Researcher: The target is the KH domain of Caenorhabditis briggsae CBG24701, an ankyrin repeat and KH domain-containing protein: VKAYEFTVPGKIVSRVIGKSGSNINAVREATLAQIEIDKLCGSKEDDRHITVRGSADVVSMAVNII

The starting antibody Fv, heavy chain (HC) and light chain (LC), is: VH: QVQLQESGPGLVKPSETLSLTCTVSGGSIDEDYYEWGWIRQPPGKGLEWIGSILDEEDTFYNPSLKSRVTISVDTSKNQFSLKMNSMTAADTAVYYCAREVNLLLRVPPLGLILYIDYWGQGTLVTVSS VL: QSALTQPPSVSGAPGQRVAISCTGSSANIGAVRFVHWYQQLPRTAPKLLIYGNNRRASGVPDRFSGSQSGTSASLVITGLQPEDEADYFCQSSDFRRLITVFGTGTKVTVL

Predicted complex (target, then binder):
């Protein structure tokens, strides 16, 4: 199992998640990756950490979609 | 069938604030997968994205306009709105509201995409004294 | 804000093929992964033509097709018809960016 952590600008996190989690759940379903986004701390515009876990192929697919 | 209709004044004086409203019919502004946007087009020129709203907490603005633009939504009226401060002659344009689709494209190459599936008919806003 | 580069105009006779390119102009938008296309007939609002590089919107004839490779995308119209005379705009879509970017626009003229 591989884990890959990276950061994205906070402003784009809502688009990655989508309304009611629609986008992030679609990504989880399509890739079978375990995807975690850190809790909001401080400003909504602060960078957010995303952790993707799975096989190397699963992680690569999920990271490229995101 | 979803329809979008812009409303607001067609004439704005220099330095005043433009206020436009888009009324959504044939669908709900609350539906998943959608953002709601404003685009403008000066006469005889190209398209310029102004901004989009996903919900009351999540708005996205063209950096060149960000300081004077506010986009808001009123779900009870099924409407979203544009306010643009400090209007000048350069802001004379047709203003369109739009429904933007935000989803995962599931055919290769897979990816998250954002595109406009419905446009309003547009409203000309002239900035003149 | 950087626009995507399109030729200002292209022309063709009825029945011919025309192609419109859409190219990223800088490193910050040079990786154009997903491109959408809009047709704007004279004095009308734009309408969706192609989304996701190559998927036709409902009701769009199959003589319209799209493709993407590298930092560039292309819209092709085969069997050019007089009603295809319009302005065409590309738009890039990349969730790694916070903005929506349109192309500069291309006028298609049918000779």
């Amino acid at each position: 199992v591989k884990a890959y952590e990276f950061t994205v600008p906070g402003k784009i996190v809502s688009r990655v998640i989508g309304k009611s989690g629609s986008n992030i759940n679609a990504v989880r379903e399509a890739t079978l990756a375990q995807i975690e986004i850190d809790k909001l701390c401080g400003s909504k515009e602060d960078d957010r950490h995303i952790t993707v876990r799975g096989s190397a192929d699963v992680v690569s697919m999920a990271v490229n979609i995101i | 069938q979803v329809q979008l209709q812009e409303s607001g004044p067609g004439l704005v004086k220099p330095s005043e604030t433009l206020s436009l409203t888009c009324t959504v019919s044939g669908g709900s502004i609350d539906e998943d997968y959608y953002e709601w946007g404003w685009i403008r087009q000066p006469p005889g020129k190209g398209l310029e994205w102004i901004g989009s709203i996903l919900d009351e907490e999540d708005t996205f603005y063209n950096p060149s306009l960000k300081s004077r633009v506010t986009i808001s939504v009123d779900t009870s009226k099924n409407q979203f709105s544009l306010k643009m401060n400090s209007m000048t002659a350069a802001d004379t344009a047709v203003y369109y509201c739009a429904r933007e689709v935000n989803l995962l494209l599931r055919v290769p190459p897979l990816g998250l995409i954002l595109y406009i599936d419905y446009w309003g008919q547009g409203t000309l806003v002239t900035v003149s004294s | 804000q950087s626009a995507l580069t399109q030729p200002p105009s292209v022309s063709g006779a009825p029945g011919q093929r025309v192609a419109i390119s859409c190219t990223g102009s800088s490193a910050n938008i040079g990786a154009v992964r997903f491109v959408h296309w809009y047709q704007q007939l004279p004095r009308t609002a734009p309408k969706l033509l192609i989304y996701g590089n190559n998927r036709r919107a409902s009701g769009v004839p199959d003589r319209f097709s799209g493709s993407q490779s590298g930092t560039s995308a292309s819209l092709v119209i085969t069997g050019l018809q007089p009603e295809d005379e319009a302005d065409y705009f590309c738009q890039s879509s990349d969730f790694r960016r916070l903005i929506t970017v349109f192309g500069t626009g291309t006028k298609v003229t049918v000779l």

Where does it sit?

Modeller: All structures and outcomes here are computed, not measured. Numbering is sequential along each chain, and residues without HC or LC are the target's. The HC's first two CDRs face a basic stretch including K11, R15 and K19, plus K44. HC CDR3 lies across helical residues N23, A26, V27, E29 and I65, while the LC reaches K11, I12, R15, N64 and I66.

Researcher: Would HC F60L/G111N bind weaker than this baseline, or stronger?

Modeller: Weaker, most likely. HC F60 in CDR2 packs against R15, and HC G111 in CDR3 grazes I65. The variant has no reliable pose, so blaming a lost ring or a crowded glycine site is only inference.

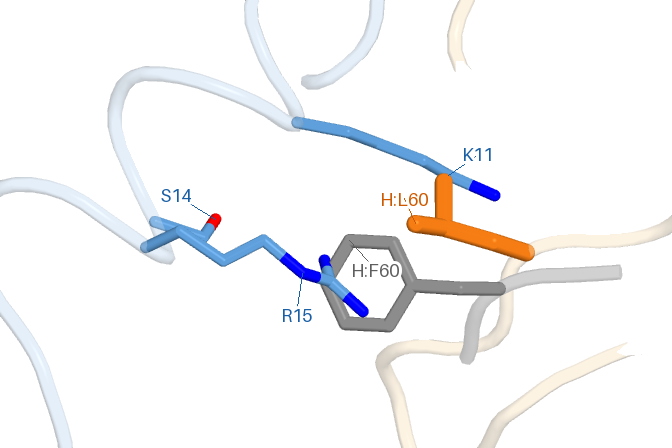
HC F60L near K11, S14 and R15, with the old side chain gray, the new orange and target residues blue. Each close-up shows one of several predicted models, with close polar atoms joined by dashes; some don't hold up in repeat predictions, and the text doesn't count them.

Researcher: How does HC E31Y/L103H look for binding?

Modeller: Unremarkable, with predicted binding unchanged. HC 31 in CDR1 loses its backbone hydrogen bond to K19, as does HC L54, but HC D30 gains a salt bridge there, perhaps compensating. HC 103 in CDR3 only brushes N23 either way.

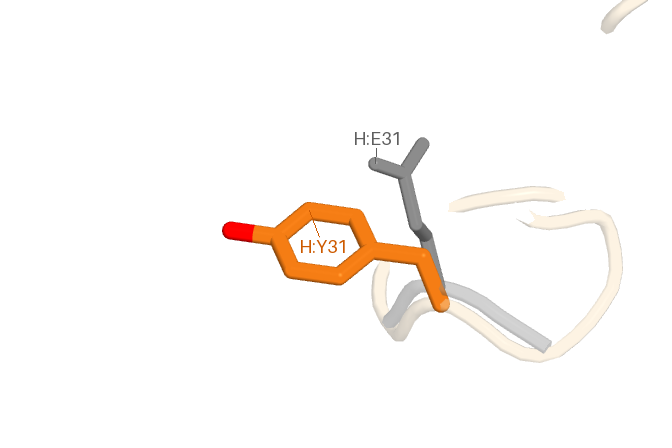
HC E31Y, with no target residue near enough to draw.

Researcher: How would binding shift with HC N102R/L103F?

Modeller: It would likely weaken. HC N102 hydrogen-bonds to N23, and a long, positive arginine may fit poorly near R15 and K19. No dependable pose emerges to check that, or the phenylalanine's part.

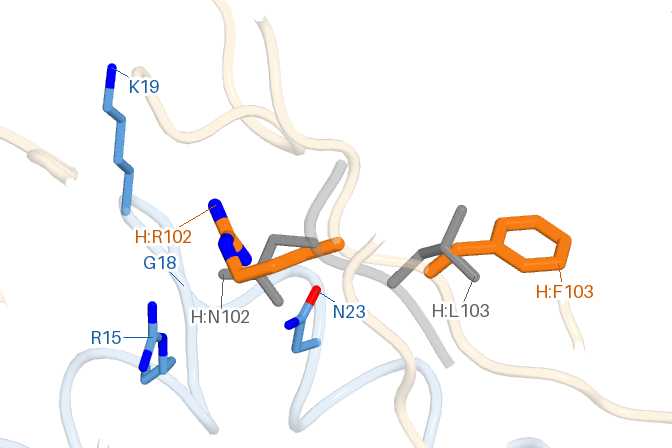
HC N102R/L103F near R15, G18, K19 and N23.

Researcher: Will the target be bound less tightly after HC I29A/F60N?

Modeller: Yes, less tightly, by prediction, and the pose is uncertain. In the baseline, HC I29 bonds to K19 through its backbone, which alanine also has. Losing the ring against R15 seems the likelier cost.

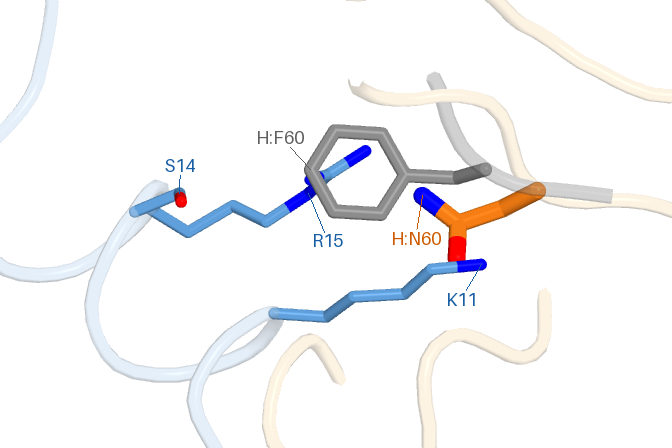
HC F60N near K11, S14 and R15.

Researcher: Does HC L54I/L110M improve binding?

Modeller: No; it is predicted to be neither better nor worse. HC 54 gives up its packing against S14 and K19 and its backbone bond to K19. Methionine at HC 110 extends a contact with I65 to A30 and M61, so loss and gain may cancel.

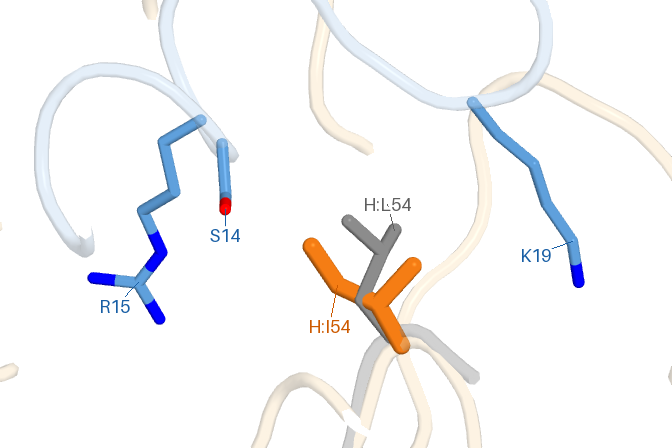
HC L54I near S14, R15 and K19.

Researcher: Would HC R106I/LC L98Y bind weaker or stronger?

Modeller: Weaker, most likely. Isoleucine cannot replace HC R106's salt bridge to E29, and tyrosine may be bulky where LC L98, in CDR3, meets K11 and I12. Without a trustworthy pose, both remain guesses.

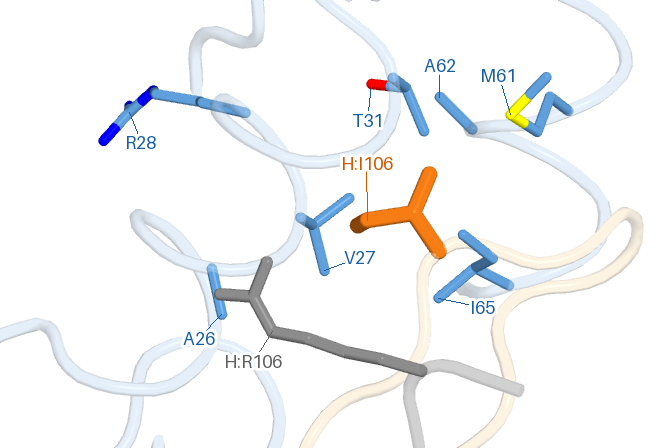
HC R106I, laid onto the earlier pose, near A26, V27, R28, T31, M61, A62 and I65.

Researcher: How does HC D32L/L103F look?

Modeller: Unremarkable; modelled binding holds steady. Leucine at HC 32 keeps the K19 contact and adds S22, while HC L54 loses its backbone bond to K19. HC F103 just skims N23. Its tolerance here points to HC N102R as the earlier problem.

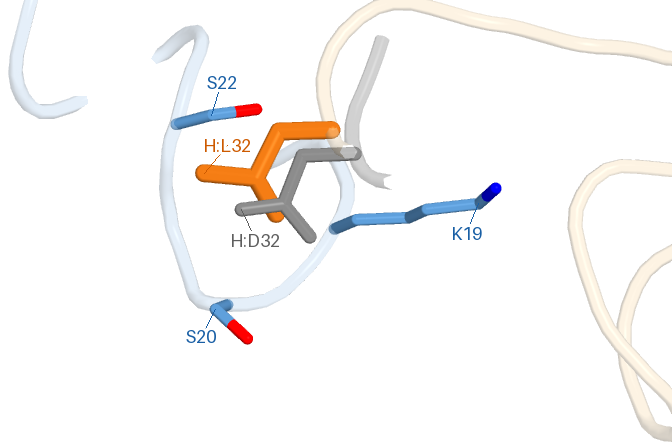
HC D32L near K19, S20 and S22.

Researcher: How would binding shift with HC F60M/L104W?

Modeller: It would likely weaken greatly, with no convincing pose. HC L104 nestles against A26, V27 and I65, a hydrophobic patch that tryptophan may overfill. The ring beside R15 goes too, so the blame can't be divided.

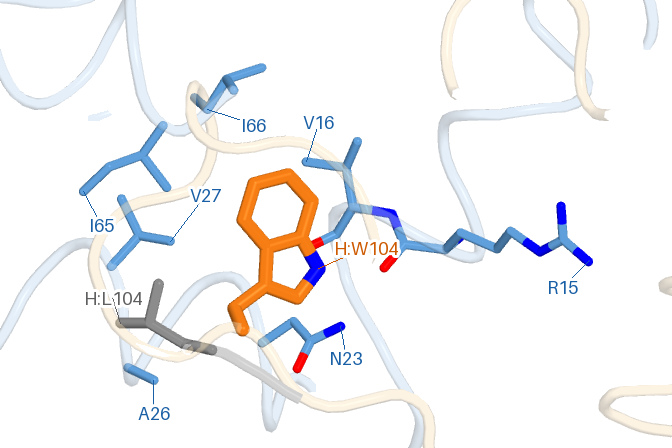
HC L104W, laid onto the earlier pose, near R15, V16, N23, A26, V27, I65 and I66.

Researcher: Will binding be less tight after HC L112T/LC F95L?

Modeller: Yes, less tight, the prediction says. HC L112 packs against V16 and N23, and LC F95 against R15. Smaller side chains might leave gaps, though the variant's pose is too uncertain to tell.

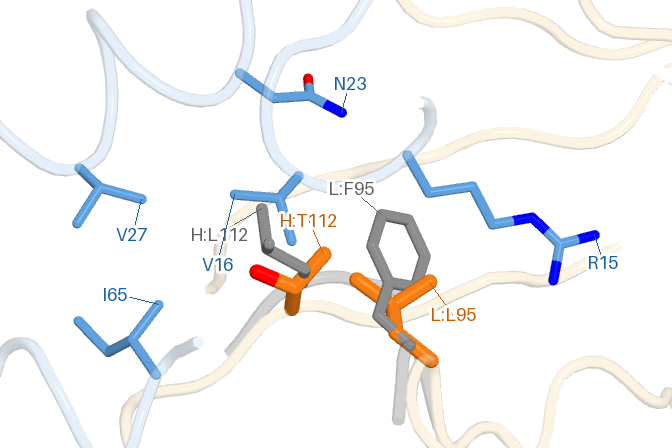
HC L112T/LC F95L near R15, V16, N23, V27 and I65.

Researcher: Is HC L103K/LC L98E an improvement?

Modeller: Yes, a predicted improvement, and it becomes the baseline. LC 98 trades packing against I12 for a salt bridge to K11 and a backbone bond to R15, while HC 103 still only grazes N23. Elsewhere, HC D30 pairs with K19 and HC S52 bonds to R15, but HC E57 loses its K44 salt bridge and HC K66 comes near the like-charged K11. An acid suits this basic stretch, though neither edit is isolated.

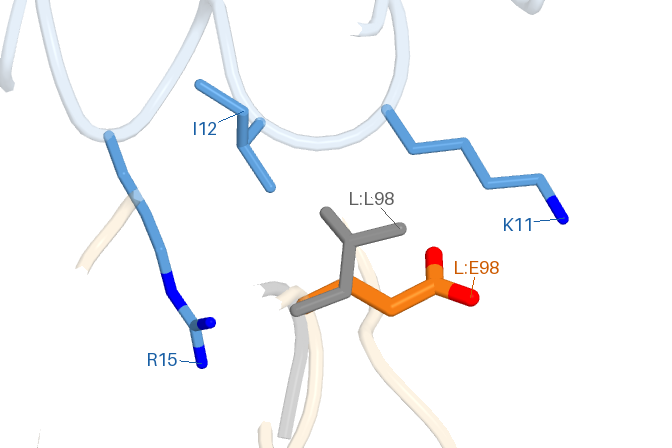
LC L98E near K11, I12 and R15.

Researcher: Would HC R106Y/LC F95L bind weaker or stronger than the new baseline?

Modeller: Weaker, most likely. Tyrosine at HC 106 rests against A30 instead of pairing with E29, while leucine at LC 95 still reaches R15. The lost charge pair is the plausible cause.

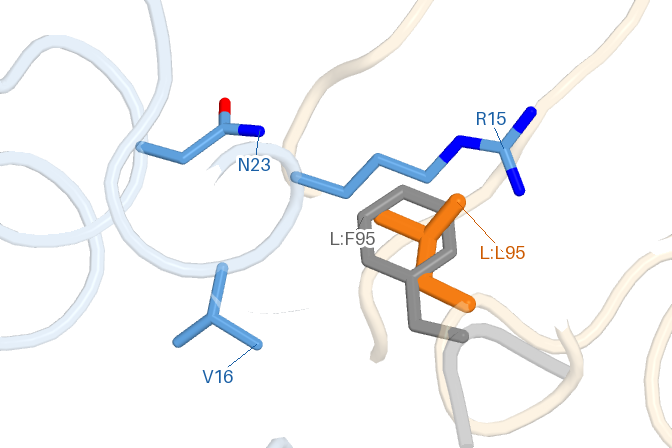
LC F95L near R15, V16 and N23.

Researcher: How does LC F95L/E98V look?

Modeller: Unremarkable, with no predicted change. LC 95 loosens its contact with R15, and LC 98 loses K11 but keeps its backbone bond to R15. So the K11 salt bridge seems dispensable, and LC F95L's earlier partners, HC L112T and HC R106Y, look more suspect.

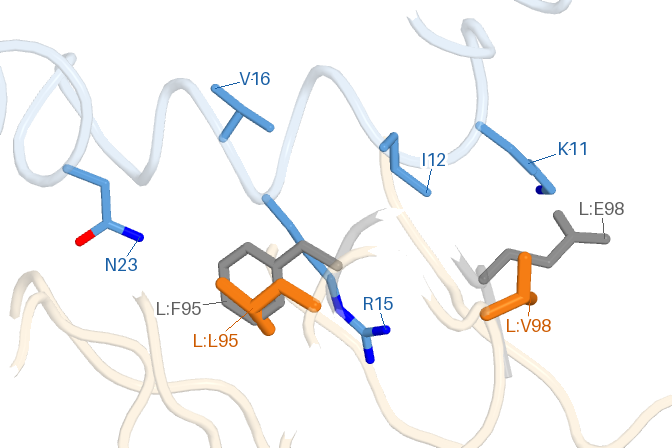
LC F95L/E98V near K11, I12, R15, V16 and N23.

Researcher: How would binding shift with HC L104A/LC F95H?

Modeller: It would likely weaken. Alanine at HC 104 bonds to N23 through its backbone but leaves A26, V27 and I65. Histidine at LC 95 moves from R15 to I66, bonding to its backbone. These polar gains apparently don't repay the lost packing.

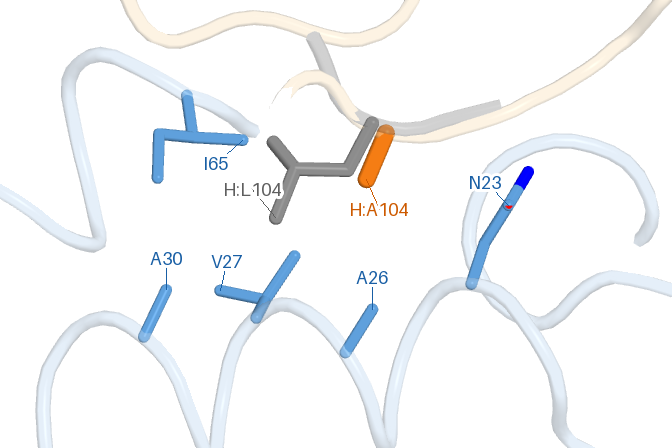
HC L104A near N23, A26, V27, A30 and I65.

Researcher: Will binding be less tight after HC D30L/E57Y?

Modeller: No, about equally tight in the model. HC 30 loses its K19 salt bridge, but HC E31 regains a backbone bond there. HC 57 holds K44 through its backbone with either side chain. Neither acid appears essential.

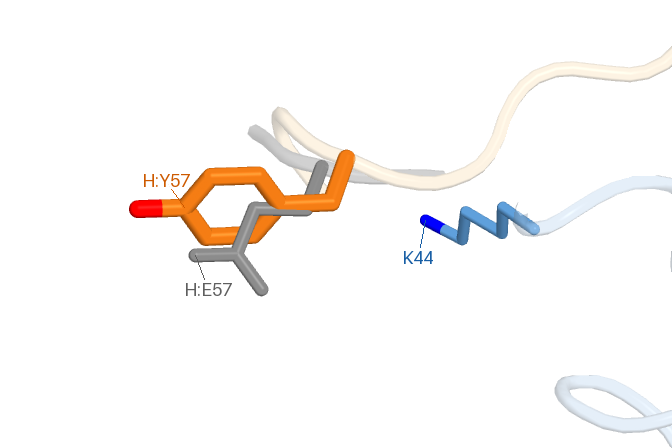
HC E57Y near K44.

Researcher: Is LC N28Y/R55Q an improvement?

Modeller: Yes, a computed improvement, so both edits join the baseline. Neither position, in LC CDR1 and CDR2, touches the target steadily before or after. HC E31, HC Y34 and HC L54 gain contacts with K19, while HC D30 loses its salt bridge and HC S52 and LC F95 let go of R15. The effect may be indirect; the contacts don't explain it.

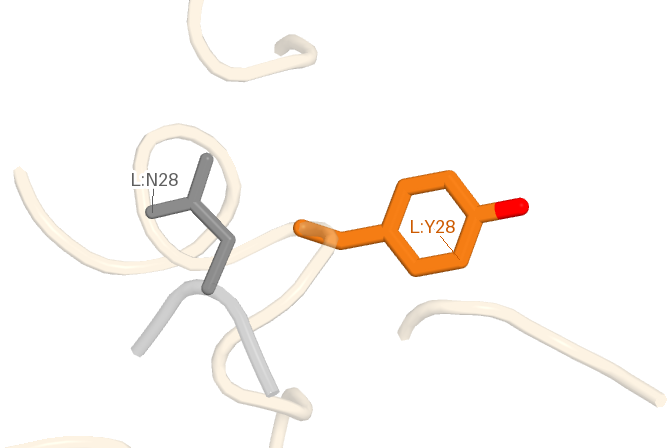
LC N28Y, with the old binder laid onto the new pose and no target residue near enough to draw.

Researcher: Would HC I29K/D30Y bind weaker or stronger?

Modeller: Probably neither; roughly equal. HC 29 loses its backbone bond to K19, HC 30 its faint touch, and HC E31 its bond too. HC L54 gains packing against R15. This edge of CDR1 seems forgiving.

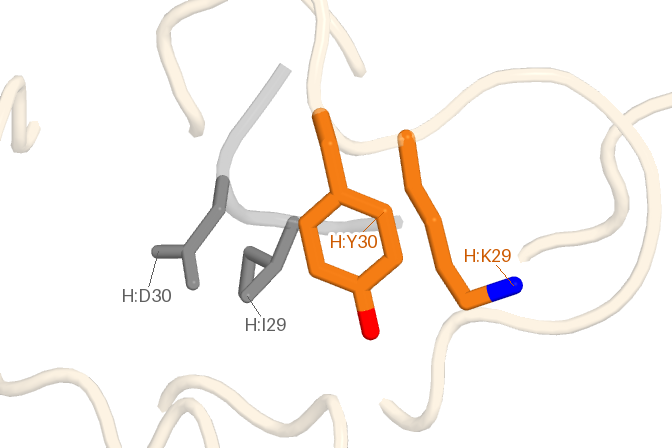
HC I29K/D30Y, with the old binder laid onto the new pose and no target residue near enough to draw.

Researcher: How does HC L104I/L112I look?

Modeller: Very poor; predicted binding deteriorates sharply. HC 104 still meets A26, V27 and I65, but HC 112 goes from packing against N23 to only brushing it, R15, V16 and I65. Backbone bonds from HC Y34 to K19 and HC N102 to N23 vanish. Branching nearer the backbone may distort the loop, though the contacts hardly explain so large a drop.

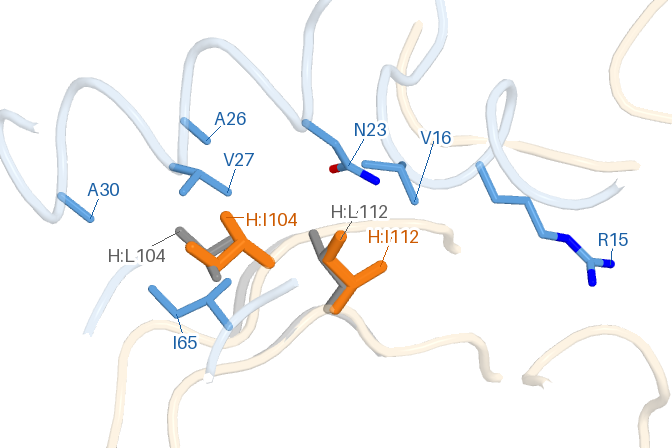
HC L104I/L112I near R15, V16, N23, A26, V27, A30 and I65.

Researcher: Which design comes out best?

Modeller: The one carrying HC L103K and LC N28Y/R55Q/L98E. It is predicted to bind far better than the start, with a moderately confident interface. Its sequence is: VH: QVQLQESGPGLVKPSETLSLTCTVSGGSIDEDYYEWGWIRQPPGKGLEWIGSILDEEDTFYNPSLKSRVTISVDTSKNQFSLKMNSMTAADTAVYYCAREVNKLLRVPPLGLILYIDYWGQGTLVTVSS VL: QSALTQPPSVSGAPGQRVAISCTGSSAYIGAVRFVHWYQQLPRTAPKLLIYGNNQRASGVPDRFSGSQSGTSASLVITGLQPEDEADYFCQSSDFRREITVFGTGTKVTVL

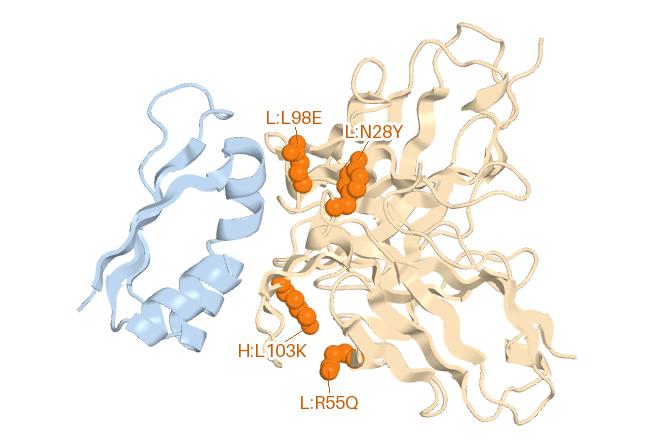
The final complex, target pale blue and binder pale orange, with side chains that differ from the start as orange spheres.

Researcher: What does this target want from a binder?

Modeller: Every edit comes paired, so single positions are inferences. The predictions favor leucine at HC 104 against A26, V27 and I65, leucine at HC 112 and asparagine at HC 102 beside N23, arginine at HC 106 for E29, and phenylalanine at HC 60 against R15. The best design also meets the basic residues with acids: HC E35 at R15, HC D58 at K44 and LC E98 at K11, although valine is tolerated at LC 98. HC 29 to 32, HC 57 and HC 103 leave room to vary. The predictions argue against enlarging, shrinking or rebranching those two leucines, removing the HC 60 ring or HC 106 charge, and putting arginine at HC 102.